Biochemist: The target is a phage tail assembly protein from Phaeobacter, possibly one domain of it: MDLPITVPLKRSVIHDGKTYDALTLDEPCLDDQIAYQELLETVTLVPSPESDGGEPLTSARDAMLVTRFWISRLAGVPEAVAGKLKSEDQAEVTRVLDRLWGAVDPDPAGNDEAA

The starting design is an 87-residue minibinder: SRLFNFIKNEFGMSPKDARAGLRAVRHMARQVLGLPQTPDEEMTEEELEELNELIEERYKELAPYIYAELFVHQQLFRERRRQRRQQ

The two are predicted to dock like this:
């Protein structure tokens, strides 16, 4: 996968007098990783204990907050811009974000289990 | 299941991860749509498939939530496997 990746927006975002027609996503830097550790102090990615009858699950709210965070960091835009993406653009940018993440931090052991 | 195959293929997940991802998507959908918070384990297979179909019907509304939920769980799956390798 060639980086950076530019994702055109179907609905431009206007923030602080600036118009965003696309987001250009690149790999995270060290400061992004440090900021992520700080974010984890305020959101819960380890869902309720297994004694609550199931596998760990992330709330919709916390998943959206983490997604907004990474869109902002990898695109180099304020969170206010990431938070203004309309549904179709947000879904597409998030899809690309996930593919980028798999490319920069691949999981070589993840496919050894059968269906 | 069309939803299972969509999740697996769209996010490049193993079948195990896609099953966990589908469970997470249903959990999110119950929250977003204001449905009873009944765990998957308390639902019949027919009831789960009806929920899957509702998610598919409401896809335009749910897509941003689906991608956000799966992105986060994919990071959790990758991190767990990485920690096992470094133990």
């Amino acid at each position: 996968m060639d980086l950076p990746i530019t994702v055109p927006l179907k609905r431009s975002v206007i923030h602080d007098g600036k118009t965003y027609d696309a987001l250009t996503l690149d790999e995270p830097c060290l400061d992004d990783q440090i900021a992520y550790q700080e974010l984890l102090e305020t959101v819960t990615l380890v869902p309720s204990p297994e004694s609550d009858g199931g596998e760990p699950l992330t709330s919709a709210r916390d998943a959206m907050l983490v997604t907004r965070f990474w869109i902002s960091r990898l695109a180099g835009v304020p969170e206010a811009v990431a938070g203004k993406l309309k549904s179709e653009d947000q879904a597409e940018v998030t899809r690309v974000l996930d593919r980028l993440w798999g490319a920069v931090d691949p999981d070589p052991a993840g496919n050894d289990e059968a269906a | 299941s069309r939803l299972f195959n969509f999740i697996k293929n769209e996010f490049g997940m193993s079948p195990k991860d896609a099953r966990a991802g589908l469970r997470a998507v249903r959990h999110m959908a119950r929250q977003v749509l204001g449905l009873p918070q009944t765990p998957d384990e308390e639902m019949t297979e027919e009831e789960l498939e009806e929920l899957n179909e509702l998610i598919e019907e409401r896809y335009k509304e749910l897509a941003p939530y689906i991608y956000a939920e799966l992105f986060v769980h994919q990071q959790l799956f990758r991190e767990r496997r990485r920690q096992r390798r470094q133990q």

Where do they meet?

Structural biologist: All structures and outcomes here come from computed predictions, with no affinity measured. The binder's third helix lies against target helices, with Phe71 among the target's Thr67, Trp70, Leu97, Asp98 and Trp101. Its first helix reaches target Arg95 and Asp98, and its second meets the target loop around Leu57.

Biochemist: What happens with glutamine in place of Glu10, in the binder's first helix?

Structural biologist: The modelled interface deteriorates sharply. Glu10 forms a salt bridge with target Arg95, and glutamine keeps the size but removes the charge. That loss may be responsible, though the variant cannot be placed reliably enough to show its contacts.

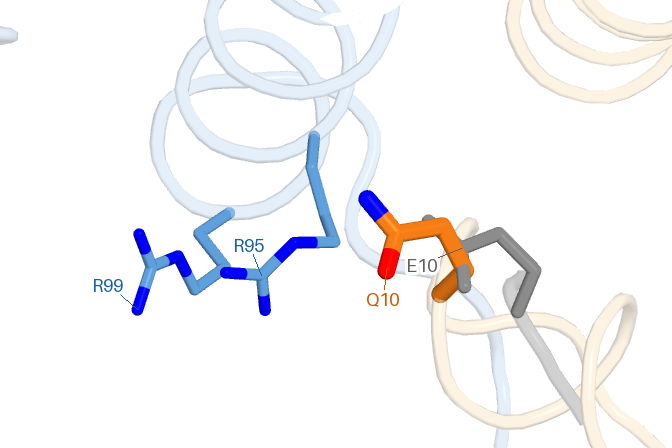
Glutamine (orange) in place of binder Glu10 (gray), with target Arg95 and Arg99 in blue. Dashes in these pictures mark polar contacts in a single prediction; the text goes by what most predictions agree on, which may be fewer bonds.

Biochemist: And lysine in place of Tyr67, in the third helix?

Structural biologist: This step also brings a large deterioration. Tyr67 rests against target Ala91, Thr94 and Arg95, while the lysine variant has no dependable predicted arrangement. Presumably a flexible, positive chain beside an arginine is a poor substitute for a broad ring.

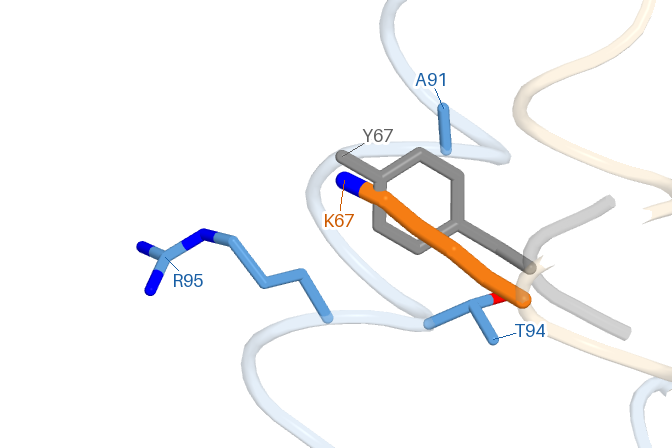
Lysine in place of binder Tyr67, with target Ala91, Thr94 and Arg95.

Biochemist: What about histidine in place of Phe11, in the first helix?

Structural biologist: The modelled interface deteriorates. Phenylalanine lies against target Asp98, whereas histidine hydrogen-bonds to it. Binder Gln74 also gains a bond to that aspartate, and binder Phe77 reaches target Glu55. These gains apparently fail to repay the loss of the larger, nonpolar ring.

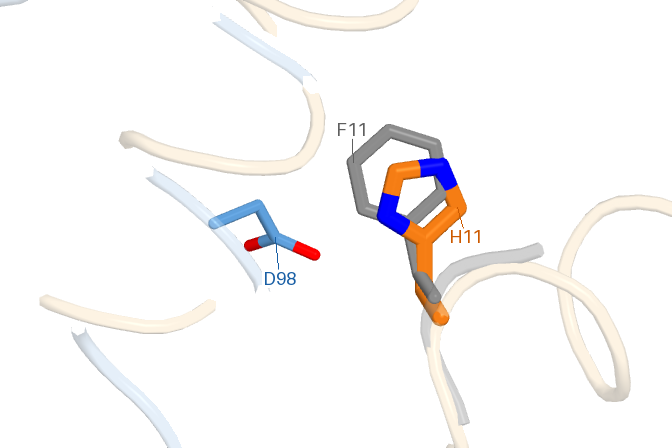
Histidine in place of binder Phe11, with target Asp98.

Biochemist: How does alanine in place of Pro64, in the third helix, fare?

Structural biologist: The result is essentially unchanged. Proline touches target Ser87 and Gln90, and alanine keeps only Ser87, which suggests that the Gln90 contact is dispensable. The starting design remains the running best.

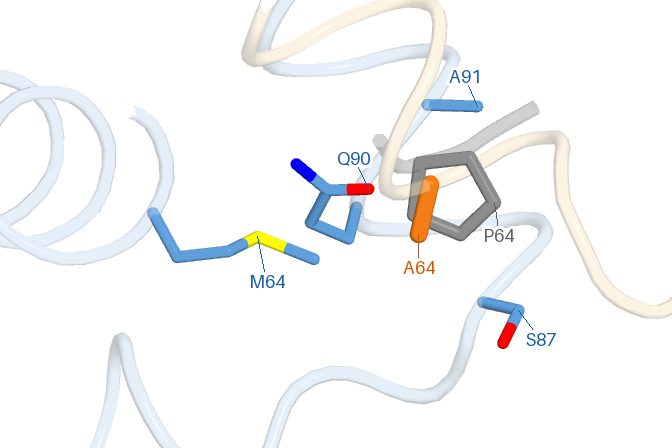
Alanine in place of binder Pro64, with target Ser87 and Gln90.

Biochemist: Further along that helix, what does leucine in place of Gln75 do?

Structural biologist: The modelled interface improves greatly, and this becomes the running best. Glutamine touches target Trp101, while leucine sits against both Trp101 and Tyr36. A nonpolar side chain probably suits these aromatic neighbours better than an amide does.

Elsewhere, binder Phe77 gains contact with target Glu55. The improvement comes even though binder Glu10 loses its salt bridge to target Arg95, and binder Ala68 and Leu76 part from target Ala63 and Leu45, respectively.

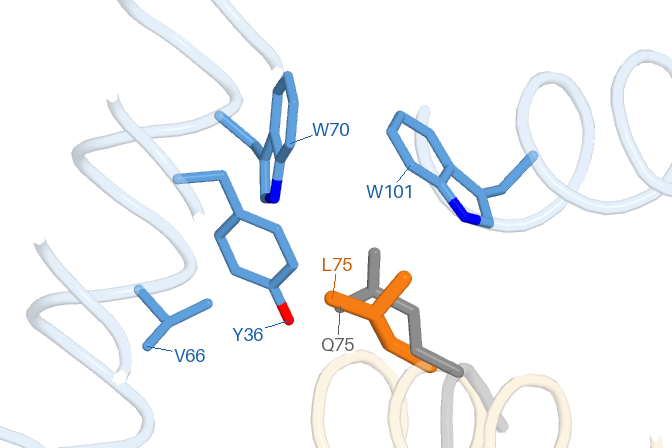
Leucine in place of binder Gln75, with target Tyr36, Val66, Trp70 and Trp101.

Biochemist: With Leu75 carried forward, what about leucine in place of Tyr65, also in the third helix?

Structural biologist: Here the modelled interface deteriorates. Either side chain touches target Met64, so the contacts do not explain the difference. Aromatic rings often pair well with methionine, which might favor tyrosine.

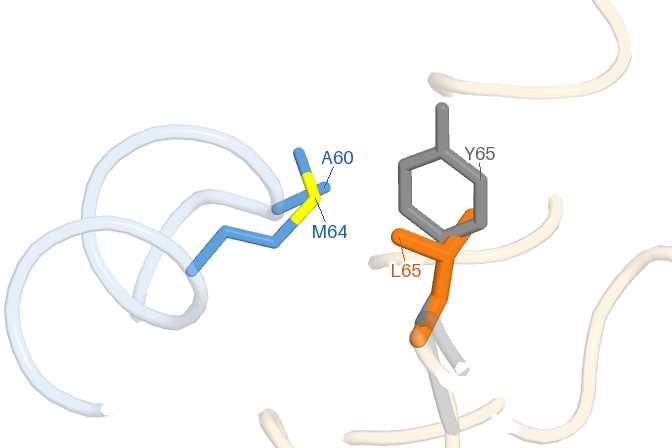
Leucine in place of binder Tyr65, with target Ala60 and Met64.

Biochemist: And arginine in place of His27, in the second helix?

Structural biologist: That replacement causes a deterioration. Histidine leans on target Leu57, and arginine reaches Pro56 as well. The contacts lost with Leu75 return, but binder Met28, Gln31 and Phe77 lose their packing against target Ala60, Ser59 and Glu55, respectively. The longer side chain may disturb how the helix meets this loop.

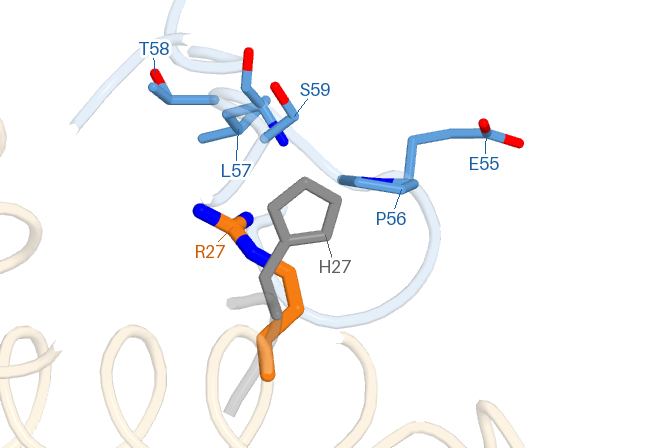
Arginine in place of binder His27, with the target loop from Glu55 to Ser59.

Biochemist: What comes of phenylalanine in place of Leu75?

Structural biologist: The modelled interface deteriorates severely, so leucine stays. Phenylalanine keeps target Tyr36 and Trp101 and adds Trp70, and binder Glu10 regains its bridge to target Arg95. The contacts alone would suggest a gain. My inference is that the site prefers a nonpolar group of moderate size and accommodates a rigid ring poorly.

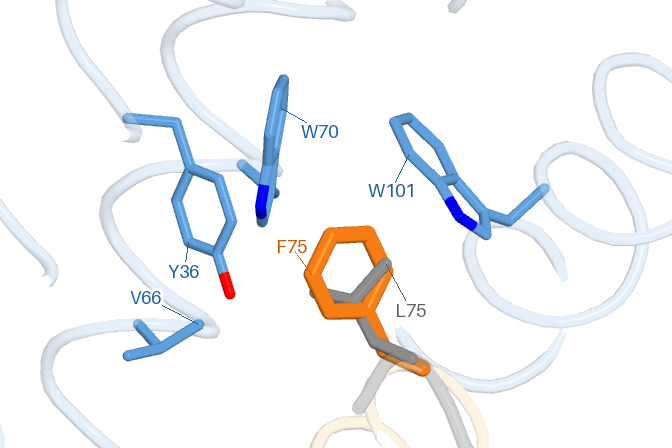
Phenylalanine in place of binder Leu75, with target Tyr36, Trp70 and Trp101.

Biochemist: How about lysine in place of the binder's Ala63, in the third helix?

Structural biologist: This step improves the modelled interface, and Lys63 joins Leu75 in the running best. Alanine has no consistent partner, while lysine reaches target Ala91. Binder Ala68 also regains the target's own Ala63, and binder Val72 meets target Thr58. With no salt bridge appearing for the lysine, its reach may matter more than its charge.

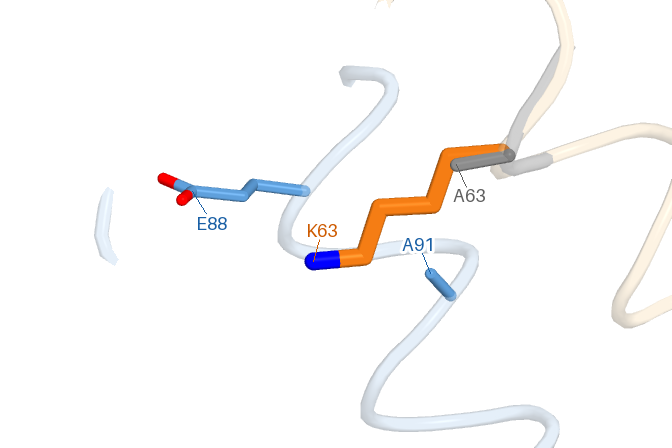
Lysine in place of binder Ala63, with target Glu88 and Ala91.

Biochemist: What does aspartate in place of Glu41 do, in a binder loop?

Structural biologist: It makes no appreciable difference and is not kept. Glutamate has no stable contact, and aspartate only grazes target Gly53. Among other shifts, binder Lys16 gains a salt bridge with target Glu50, while binder Arg80 loses one with target Glu55, so the changes may offset each other.

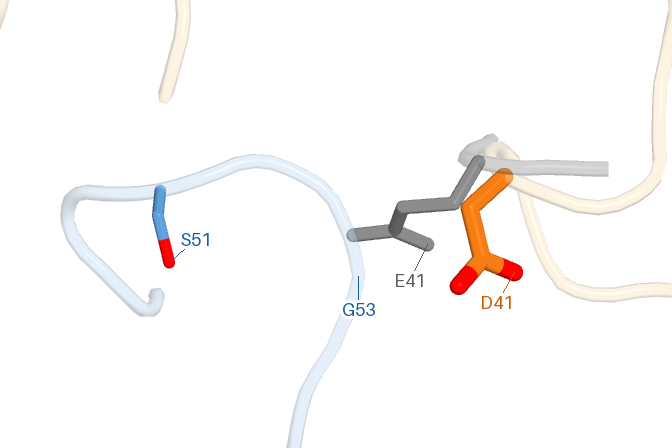
Aspartate in place of binder Glu41, with target Ser51 and Gly53.

Biochemist: And lysine in place of Arg81, near the end of the third helix?

Structural biologist: The modelled interface holds level, and Arg81 stays. In the running best, arginine only brushes target Asp107 and Pro108, whereas lysine settles against Asp107 and Gly110. The charge is preserved, and closer contact with this end of the target seems to add little.

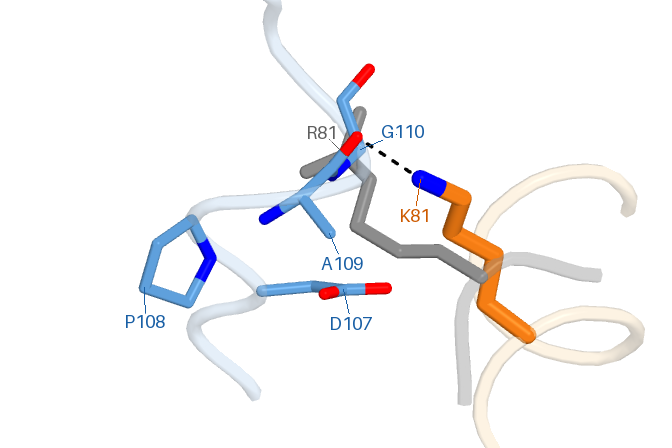
Lysine in place of binder Arg81, with target Asp107, Pro108 and Gly110.

Biochemist: What about aspartate in place of Glu69, in the same helix?

Structural biologist: The outcome is about the same, so the running best stands. Glutamate skims target Thr58, Ser59, Ala60 and Ala63, and the shorter aspartate skims only Ala63. The binder shifts, gaining links to target Glu50 and Ser48 but losing packing at Thr58, Ala60 and Ala63. Neither acid appears to find a firm partner.

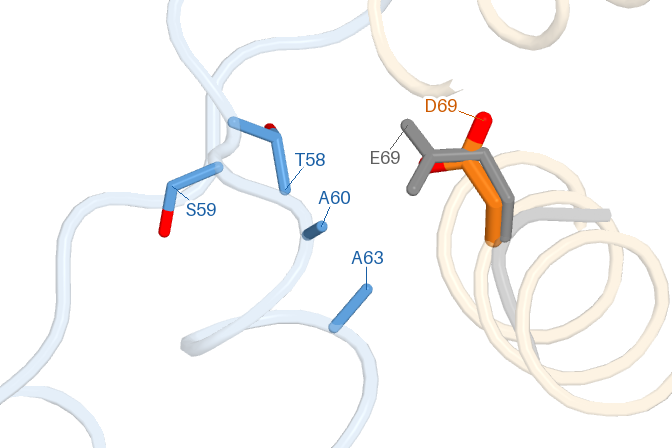
Aspartate in place of binder Glu69, with target Thr58, Ser59, Ala60 and Ala63.

Biochemist: How does glutamine in place of Arg81 compare?

Structural biologist: Again there is no real change, and arginine is retained. Glutamine rests on target Asp112 instead of brushing Asp107 and Pro108. Hydrogen bonds appear elsewhere to target Ser48 and Leu57, while contacts with Glu55 and Pro56 are lost. In this design, position 81 seems not to need its charge.

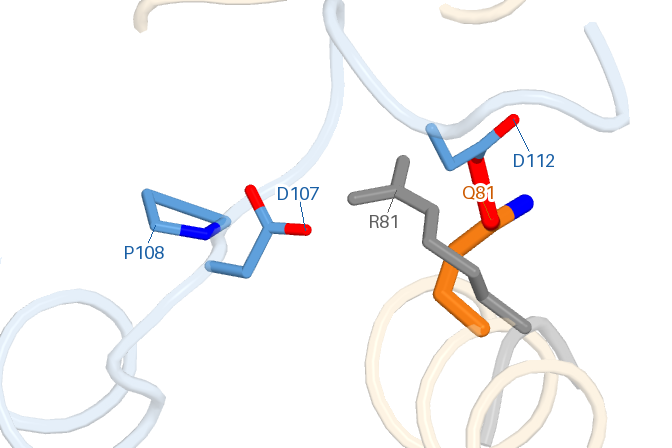
Glutamine in place of binder Arg81, with target Asp107, Pro108 and Asp112.

Biochemist: Back in the first helix, what follows from methionine in place of Phe11?

Structural biologist: The modelled interface deteriorates. Methionine still touches target Asp98, but binder Arg78 loses target Trp101, and binder Arg80 loses target Glu55 and Pro56. Taken with the histidine result, this suggests that phenylalanine's shape and nonpolar character both matter.

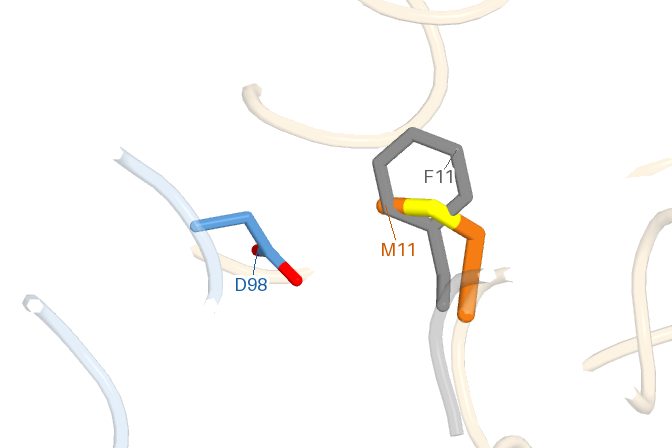
Methionine in place of binder Phe11, with target Asp98.

Biochemist: And glutamine in place of Glu69?

Structural biologist: The modelled interface improves, making this the running best. Where glutamate only skims the surface, glutamine hydrogen-bonds to both the backbone and the side chain of target Thr58. An amide can donate hydrogen bonds, which may explain why it helps where aspartate does not.

Binder His73 also gains a hydrogen bond to target Glu55. There are apparent costs: binder Asp17 approaches that same negative residue, binder Arg78 loses its salt bridge to target Asp98, and some packing at target Thr58 and Ala63 goes.

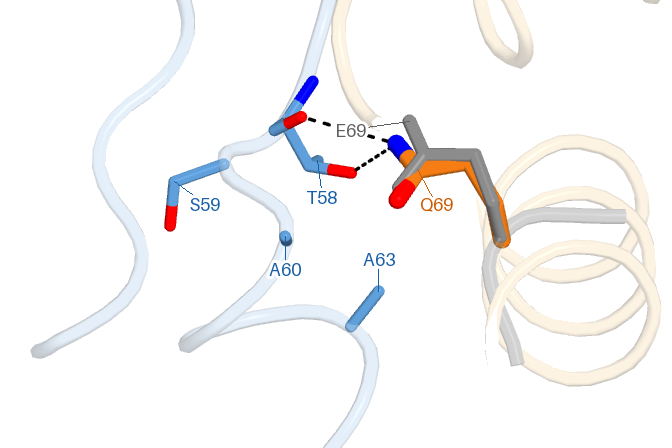
Glutamine in place of binder Glu69, with target Thr58, Ser59, Ala60 and Ala63.

Biochemist: On this background, what does glutamine in place of Glu10 do?

Structural biologist: It makes the modelled interface deteriorate, so glutamate stays. Glu10 now has a salt bridge and a backbone hydrogen bond with target Arg99, while glutamine merely grazes Arg95. The binder shifts, and despite some new contacts, its Gln69 and His73 lose hydrogen bonds to target Thr58 and Glu55. Both steps at this position suggest that a negative charge helps beside these arginines.

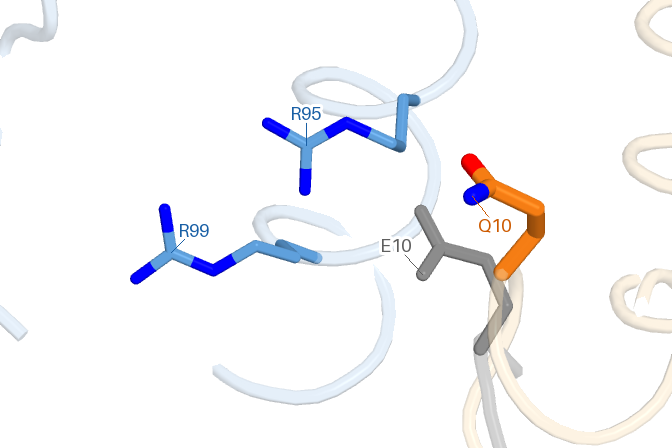
Glutamine in place of binder Glu10, with target Arg95 and Arg99.

Biochemist: Which design is best overall?

Structural biologist: The one carrying Lys63, Gln69 and Leu75: SRLFNFIKNEFGMSPKDARAGLRAVRHMARQVLGLPQTPDEEMTEEELEELNELIEERYKELKPYIYAQLFVHQLLFRERRRQRRQQ

Its modelled interface is greatly improved over the start and is predicted with confidence.

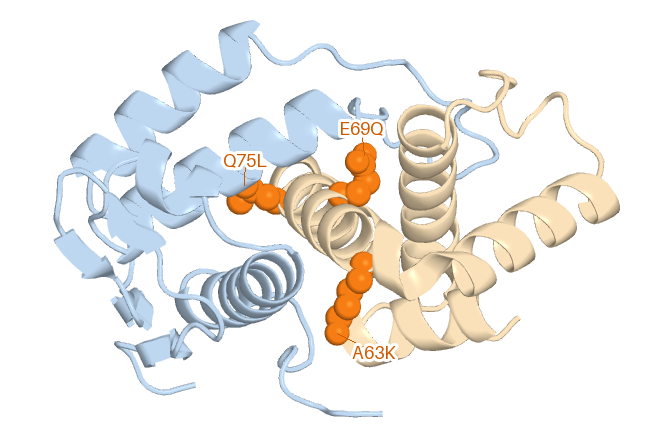
The whole final complex, with the target pale blue, the binder pale orange and the side chains that differ from the start as orange spheres.

Biochemist: So what does this target want from a binder?

Structural biologist: The predictions favor an interface carried by the binder's third helix. They prefer a medium-sized nonpolar side chain at 75 against target Tyr36 and Trp101, an amide at 69 for target Thr58, and lysine's reach at 63 toward target Ala91. Binder Phe71 sits centrally, though no replacement tests it. The binder's Phe11, Tyr65 and Tyr67 fare better than their substitutes, as does an acid at 10 near target Arg95 and Arg99. Binder positions 41, 64 and 81 tolerate the replacements tried.

The predictions argue against neutralizing Glu10, giving up those aromatic residues, or putting arginine at 27 or phenylalanine at 75. At the latter two positions, the larger side chain touches more of the target yet fares worse, so fit appears to matter more than added contact.